# Designing a nanobody against a dynein light chain

The target is a dynein light chain from Cyclophyllidea: MSLQKLKIDCEEGLLDTAIEAARKALSQSDSNRSRASYVRRVMDEKYGQAWCCVVGRDFGSELPYLPNHFAFFTVDNVSFLVCKSSENVIT

The starting nanobody, numbered sequentially rather than by an antibody scheme, is: QVQLVESGGGLVQPRGSLRLSCAASGFTESIYFVSWYRQAPGKEREMVSTISTDDGSTNYSDSVKGRFTISRDNAKNTVYLHMNSLKPEDTAVYYCNARTLDESPWGQGTQVTVSS

Folding the sequences together gives this model.
């Protein structure tokens, strides 16, 4: 397993959750869309809505995000960009 | 809680076919992935195939690509593994696994034996 942190603007506990979700998604699916969906839902459940997740190998991105709610890392050469775009969704 | 029950295993001749079923019960809306794994005697459990419940996308290990097909019947909360062109090397106990946010429950397994 290879982990590389590319840009981190979040607390360690949040980062650890995102990395763990990424590892589970990698072990279960080859579909980057399904991987992104799983990771996003883990983050929504644990930290409140609304999270975004992008999964791929080579992409450019520019996303506004809430301070302290951004993690961009790779696991086994698959990149995960995880960020929170808004504080919440009224439920 | 999610419970999984496998069925459909048995004895089959080489180049034969078999369909395994994995019936899910309980809080099945919490399932994000359903996977088939297998374990041959003296070997570690290995992934065979996975299907995503959100968009139906599938993946397969190299050893089964082109021979096995995974599919899902949403109305019955059942996932199938259709195995074709079976080889003696496919002999194993096949296990169904589900991935939820917090849990990864397993079924009890079903034996598939391909005569040599």
């Amino acid at each position: 397993m290879s982990l590389q942190k590319l840009k981190i603007d979040c607390e360690e506990g949040l980062l650890d959750t995102a990395i763990e979700a990424a590892r589970k998604a990698l072990s279960q699916s080859d579909s980057n869309r399904s991987r992104a969906s799983y990771v996003r839902r883990v983050m929504d459940e644990k930290y409140g809505q609304a999270w975004c997740c992008v999964v791929g190998r080579d992409f450019g991105s520019e996303l506004p995000y809430l301070p302290n709610h951004f993690a961009f890392f790779t696991v086994d050469n698959v990149s995960f960009l995880v960020c929170k775009s808004s504080e919440n969704v009224i439920t | 809680q999610v419970q999984l029950v496998e069925s459909g295993g048995g004895l089959v001749q080489p180049r034969g076919s078999l369909r395994l079923s994995c019936a899910a019960s309980g809080f099945t809306e919490s399932i994000y992935f359903v996977s088939w794994y297998r374990q041959a005697p003296g070997k570690e459990r290995e992934m065979v195939s996975t299907i995503s419940t959100d968009d139906g996308s599938t993946n397969y290990s190299d050893s089964v690509k082109g021979r096995f097909t995974i599919s899902r019947d949403n109305a019955k909360n059942t996932v199938y593994l259709h195995m074709n062109s079976l080889k003696p090397e496919d002999t194993a106990v096949y296990y169904c696994n589900a991935r939820t946010l917090d849990e990864s429950p397993w079924g009890q397994g079903t034996q598939v034996t391909v005569s040599s």

All structures and binding outcomes here are computer predictions, not laboratory measurements.

## The base of CDR3 and the tip of CDR2

What is the expected effect of N97D, in the binder's CDR3? It is expected to diminish binding. N97 only grazes the target's Q28, and with aspartate there the complex cannot be modelled reliably. So faint a contact does not explain the loss, though the added charge may be unwelcome.

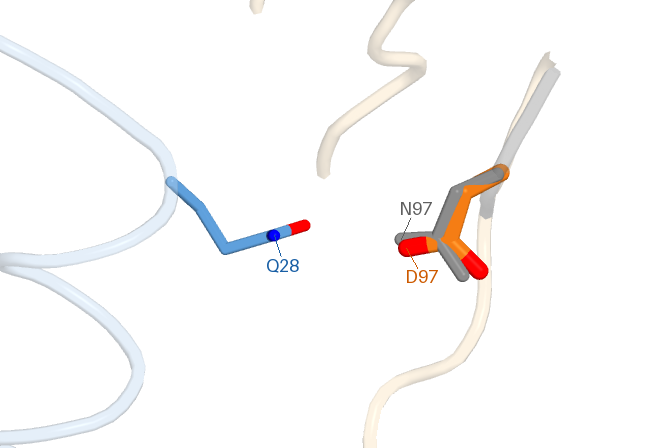
N97D, overlaid on the earlier pose, with the old side chain in gray, the new one in orange and the target's Q28 in blue. In every panel, a dashed line is a polar contact in that particular model; the text counts only contacts that most of the models share.

Does D54Q, in CDR2, improve on the current lead, which is still the starting design? No, predicted binding declines. D54 forms a salt bridge with the target's R33 and a hydrogen bond to its S37. Glutamine is longer and has no charge to pair with arginine, and the variant finds no dependable pose.

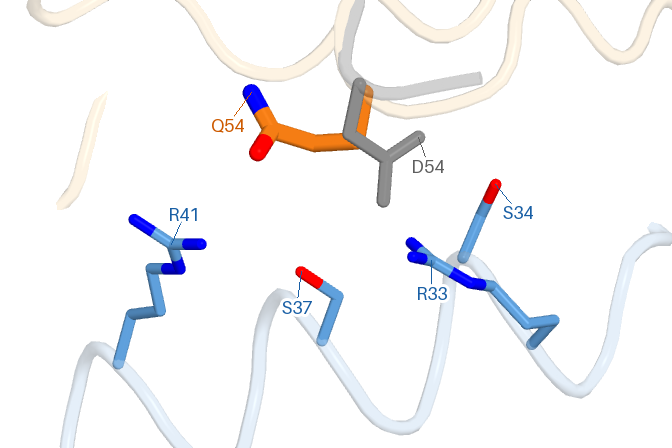
D54Q beside the target's R33, S34, S37 and R41.

What is the likely effect of D54I? The model predicts a gain, and this becomes the current lead. Isoleucine gives up the salt bridge and hydrogen bond to lie against the target's S34 and S37. Elsewhere, the binder's D55 gains a hydrogen bond to target S31 and its L101 reaches target R41, while its T50 and S57 lose hydrogen bonds to the target's Q28 backbone and S34, respectively.

The salt bridge is evidently dispensable. A compact nonpolar group may fit this helix surface better than either aspartate or glutamine.

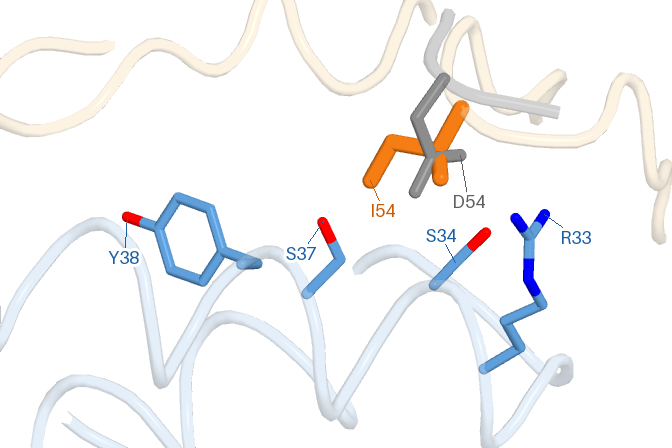
D54I beside the target's R33, S34, S37 and Y38.

## Facing the target's helix from R33 to E45

How is L101W, in CDR3, expected to affect binding? It should weaken sharply, according to the model. L101 rests against the target's R41, V42 and E45, and its backbone hydrogen-bonds to target Y38. Tryptophan yields no credible pose, perhaps because its large, rigid rings cannot fit where leucine does.

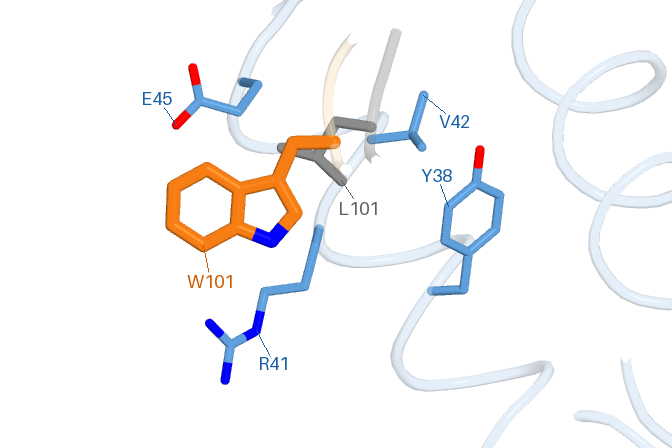
L101W, overlaid on the earlier pose, with the target's Y38, R41, V42 and E45.

Does F33Y, in CDR1, do better than the current lead? No, computed binding falls steeply. The binder's F33 nestles among the target's Q28, S29, S34 and Y38. Tyrosine adds only a hydroxyl, yet the variant cannot be placed with confidence, which suggests little spare room around the ring.

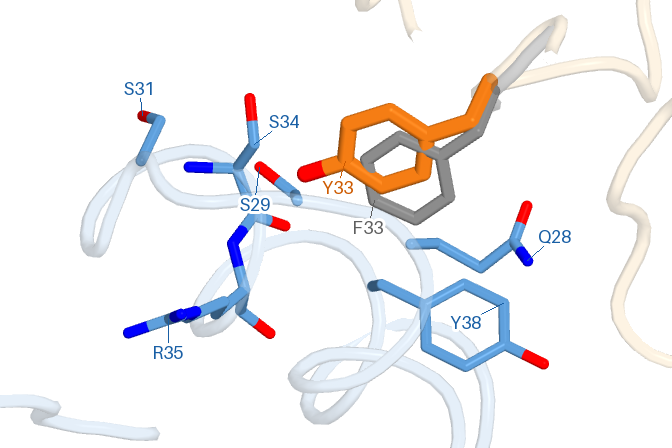
F33Y, overlaid on the earlier pose, with target residues including Q28, S29, S34 and Y38.

What is D55S likely to do in CDR2? A large loss is predicted. D55 hydrogen-bonds to the target's S31 and S34, and the serine variant has no reliable pose. Serine can form hydrogen bonds too, but it probably lacks the reach and charge that let a carboxylate hold these hydroxyls.

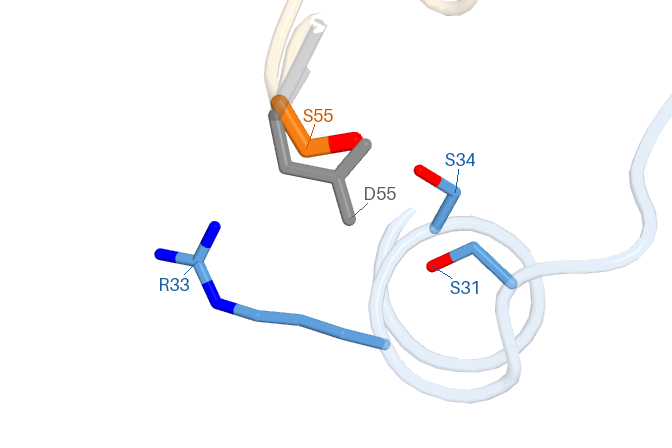
D55S, overlaid on the earlier pose, with the target's S31, R33 and S34.

What effect should we expect from F33I? Binding is expected to drop greatly. Isoleucine keeps the position hydrophobic, but no convincing complex emerges. A smaller, branched side chain presumably cannot cover the target's Q28, S29, S34 and Y38 as a flat ring does.

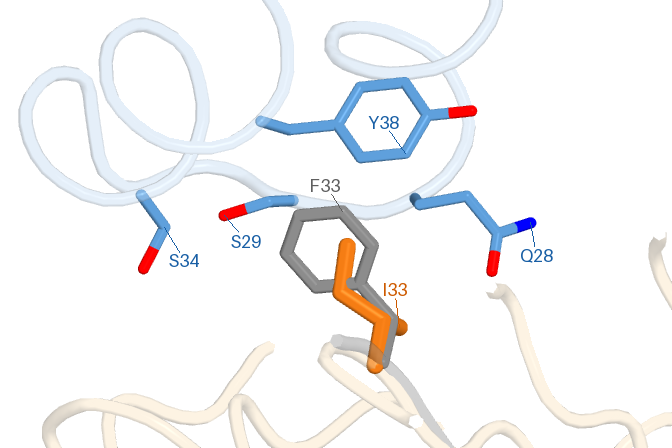
F33I, overlaid on the earlier pose, with the target's Q28, S29, S34 and Y38.

Is S52T, in CDR2, an improvement on the current lead? No, predicted binding is far poorer. The binder's S52 hydrogen-bonds to the target's S34. Threonine retains the hydroxyl, yet leaves the pose uncertain. Its extra methyl may crowd the site or turn the hydroxyl away, so even a conservative substitution can be costly.

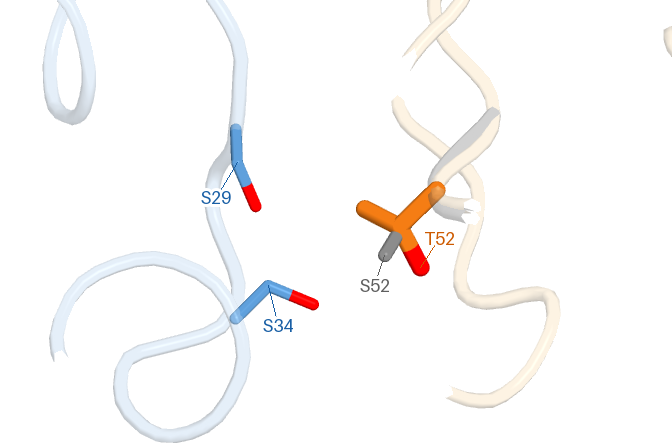
S52T, overlaid on the earlier pose, with the target's S29 and S34.

## The rim around the target's K24, Q28 and D30

What is the likely effect of N97Q? The model sees no real change, and the current lead stays. Glutamine brushes the target's Q28 just as asparagine does. Taken with N97D, this suggests that the position tolerates a neutral amide of either length better than a negative charge.

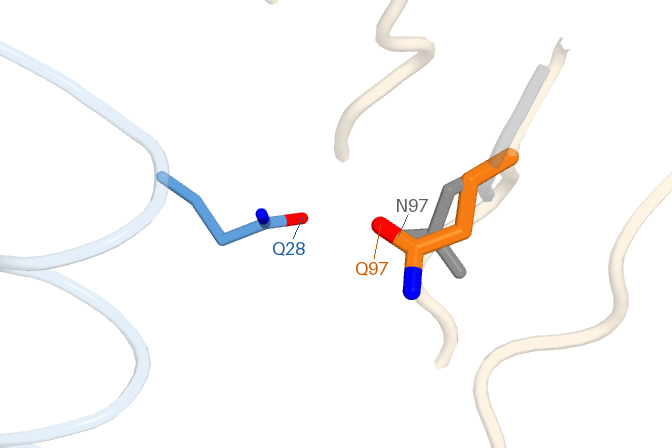
N97Q beside the target's Q28.

What is the expected effect of N59K, in CDR2? It is expected to enhance binding, and it joins D54I in the current lead. N59 simply lies against the target's D30. Lysine keeps that contact and adds a salt bridge to D30, although the binder's T50 slips away from target Q28. Pairing a positive charge with this acidic loop residue is the probable source of the gain.

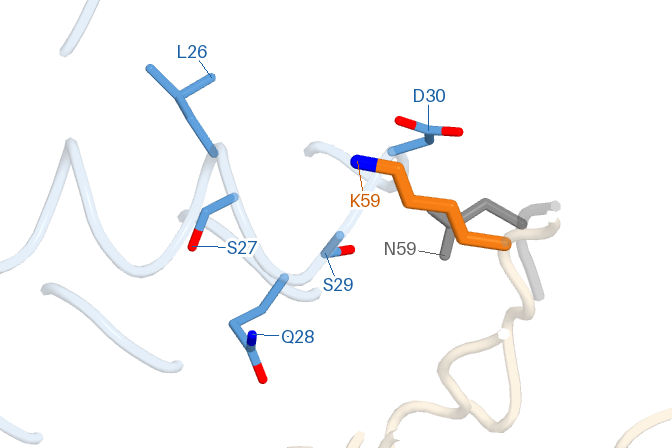
N59K beside the target's L26, S27, Q28, S29 and D30.

Does R99M, in CDR3, outdo the current lead? Yes, predicted binding improves, and the substitution is carried forward. R99 touches the target's K24 and Y38, which puts its positive charge close to that of K24. Methionine keeps these contacts and also meets target Q28. Meanwhile, the binder's S35 gains a hydrogen bond to Q28, and its K59 settles against target S29.

Methionine plausibly preserves the long, flexible shape of arginine while removing the repulsion.

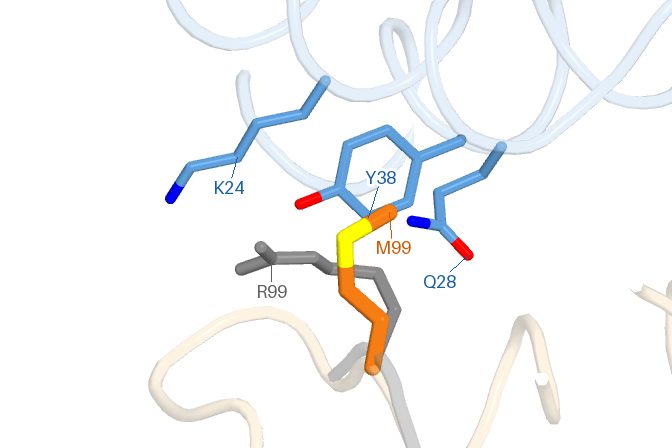
R99M beside the target's K24, Q28 and Y38.

## CDR3 along the target's Y38

What is L101N likely to bring? A loss in binding is predicted. In the current lead, L101 touches the target's Y38, R41, V42 and E45, whereas asparagine retains only E45. A polar amide seems a poor partner for valine and the carbon-rich parts of its neighbours. Together with L101W, this points to a medium-sized nonpolar side chain.

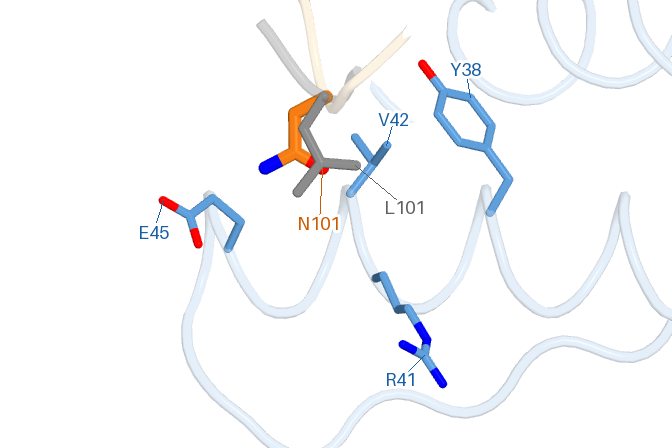
L101N beside the target's Y38, R41, V42 and E45.

How should M99W affect binding? It is expected to reduce it. Tryptophan still meets the target's K24 and Q28 but loses Y38. Like methionine, it avoids the charge conflict with K24, so neutrality alone appears insufficient. A flexible chain may follow this surface better than a rigid ring system.

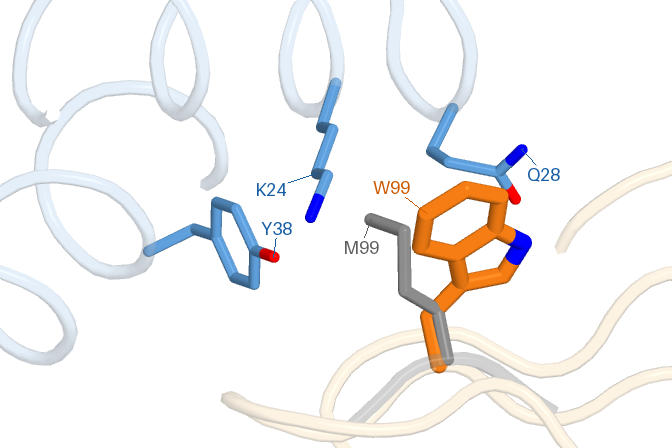
M99W beside the target's K24, Q28 and Y38.

Does T100G improve on the current lead? No, computed binding is on a par, and threonine is kept. The binder's T100 hydrogen-bonds to the target's Y38 through its backbone, and glycine does the same. That probably explains why the side chain can go at no apparent cost.

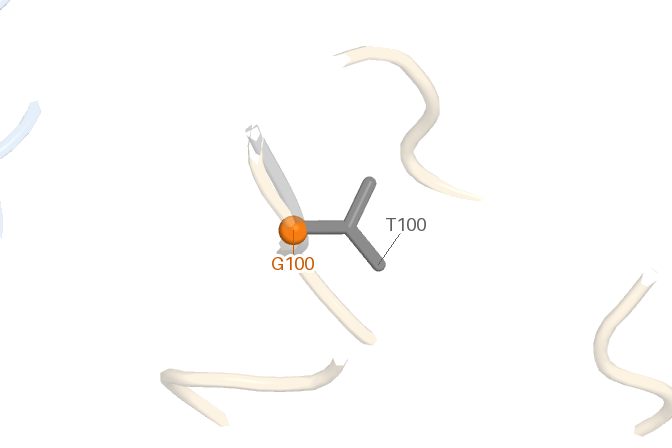
T100G, with no target residue near enough to be drawn.

## CDR1 and CDR2 around the target's Q28 and S34

What is the likely effect of D55P? The prediction is a heavy loss. Proline lies against the target's R33 and S34 but cannot replace the hydrogen bonds from aspartate to S31 and S34. The binder's F33 and I54 also lose touch with target S34, perhaps because proline reshapes the loop. As with D55S, the carboxylate looks hard to replace.

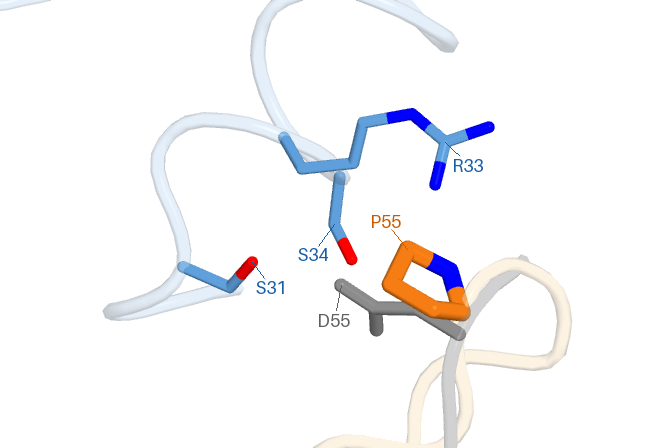
D55P beside the target's S31, R33 and S34.

What should we expect from F33D? Binding is predicted to diminish greatly. A short, charged group replaces the ring that contacts the target's Q28, S29, S34 and Y38, and no trustworthy pose results. Aspartate would offer little packing surface here, and shielding its charge from water would be costly.

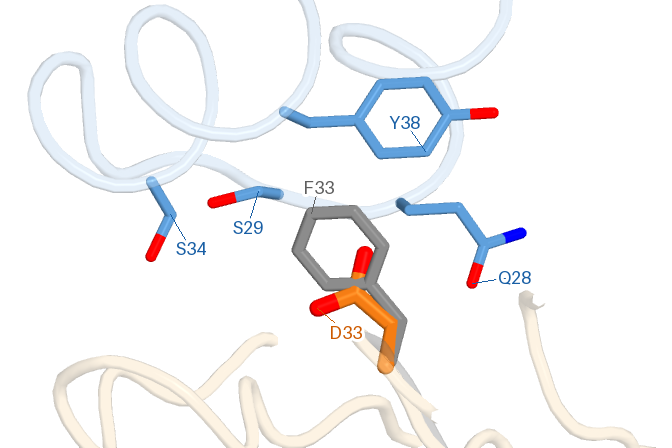
F33D, overlaid on the earlier pose, with the target's Q28, S29, S34 and Y38.

Does K59N, which restores the original residue, improve on the current lead? No, modelled binding declines. In this lead, K59 forms the salt bridge with the target's D30, lies against S29 and D30, and hydrogen-bonds to the backbone of L26 and S27. Asparagine merely touches D30. The reversal supports the idea that lysine's reach and charge still matter alongside M99.

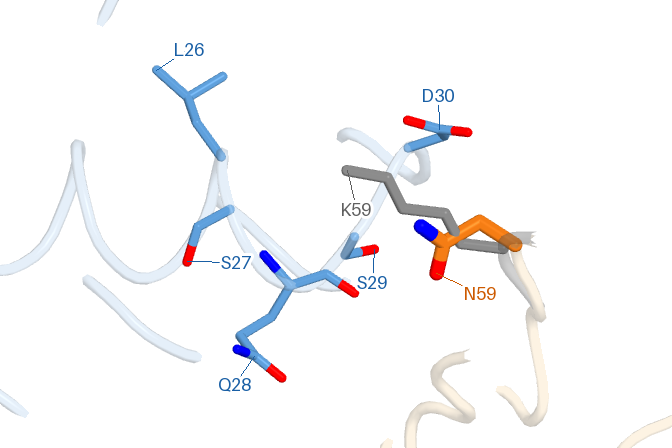
K59N beside the target's L26, S27, Q28, S29 and D30.

What is the likely effect of S35E, in the binder's CDR1? The model predicts a large loss. Both serine and glutamate hydrogen-bond to the target's Q28, so the contacts do not account for it. A longer, charged side chain may be hard to accommodate here, even with the bond preserved.

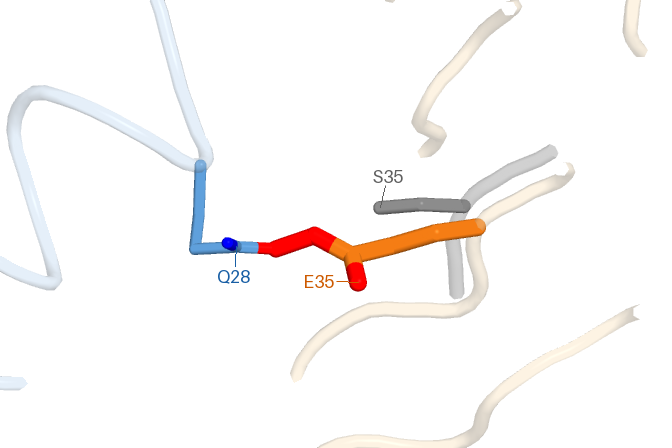
S35E beside the target's Q28.

What is the expected effect of F33Y now that the current lead carries K59 and M99? It is again expected to weaken binding greatly. This time there is a pose to inspect. Tyrosine keeps the contacts with the target's Q28, S29 and Y38, and trades packing against S34 for hydrogen bonds to that residue, including its backbone. The binder's D55, however, loses its own bond to S34.

The hydroxyl may displace a more useful interaction, a reminder that new hydrogen bonds need not make a better interface.

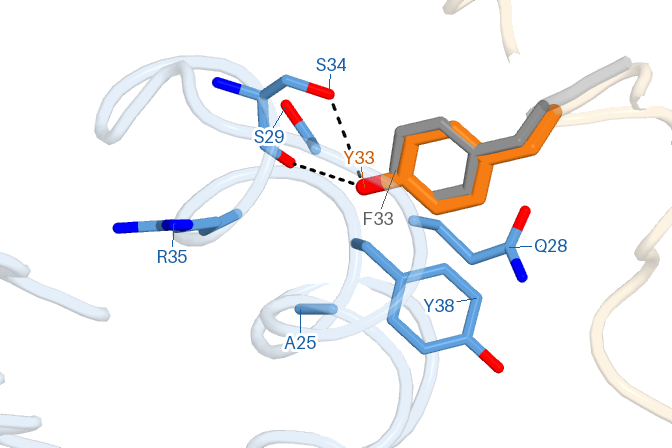
F33Y with target residues including Q28, S29, S34 and Y38.

## The whole interface

The best design carries D54I, N59K and R99M. It is predicted to bind far better than the starting nanobody, although its modelled interface is only moderately certain.

Its sequence is: QVQLVESGGGLVQPRGSLRLSCAASGFTESIYFVSWYRQAPGKEREMVSTISTIDGSTKYSDSVKGRFTISRDNAKNTVYLHMNSLKPEDTAVYYCNAMTLDESPWGQGTQVTVSS

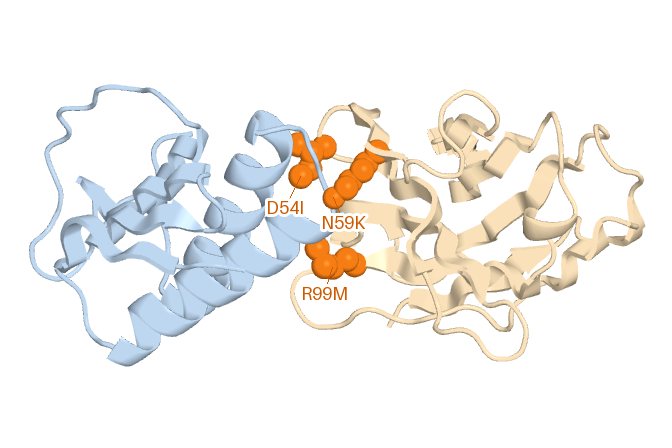
The final complex, with the target in pale blue, the binder in pale orange and the side chains that differ from the start as orange spheres.

Against this target, the predictions favor phenylalanine at binder position 33, set among the target's Q28, S29, S34 and Y38. Around it they favor small polar groups: serine at 35 for target Q28, serine at 52 for target S34, and aspartate at 55 for target S31 and S34. Every substitution tried at these positions brings a large predicted loss, even an added methyl or hydroxyl.

Farther out, they favor nonpolar side chains of moderate size: isoleucine at 54 against the target's S34 and S37, methionine at 99 against its K24, Q28 and Y38, and leucine at 101 over its Y38, R41, V42 and E45. Lysine at 59 complements the target's D30. Position 100 appears to contribute through its backbone, and 97 accepts either neutral amide. The binder's Y32 also lies against the target's Y38 and R41, and its D102 sits near the like charge of target E45, but neither is tested.

The predictions argue against a positive charge beside the target's K24, an acid at binder positions 33, 35 or 97, tryptophan at 99 or 101, and a polar amide at 54 or 101.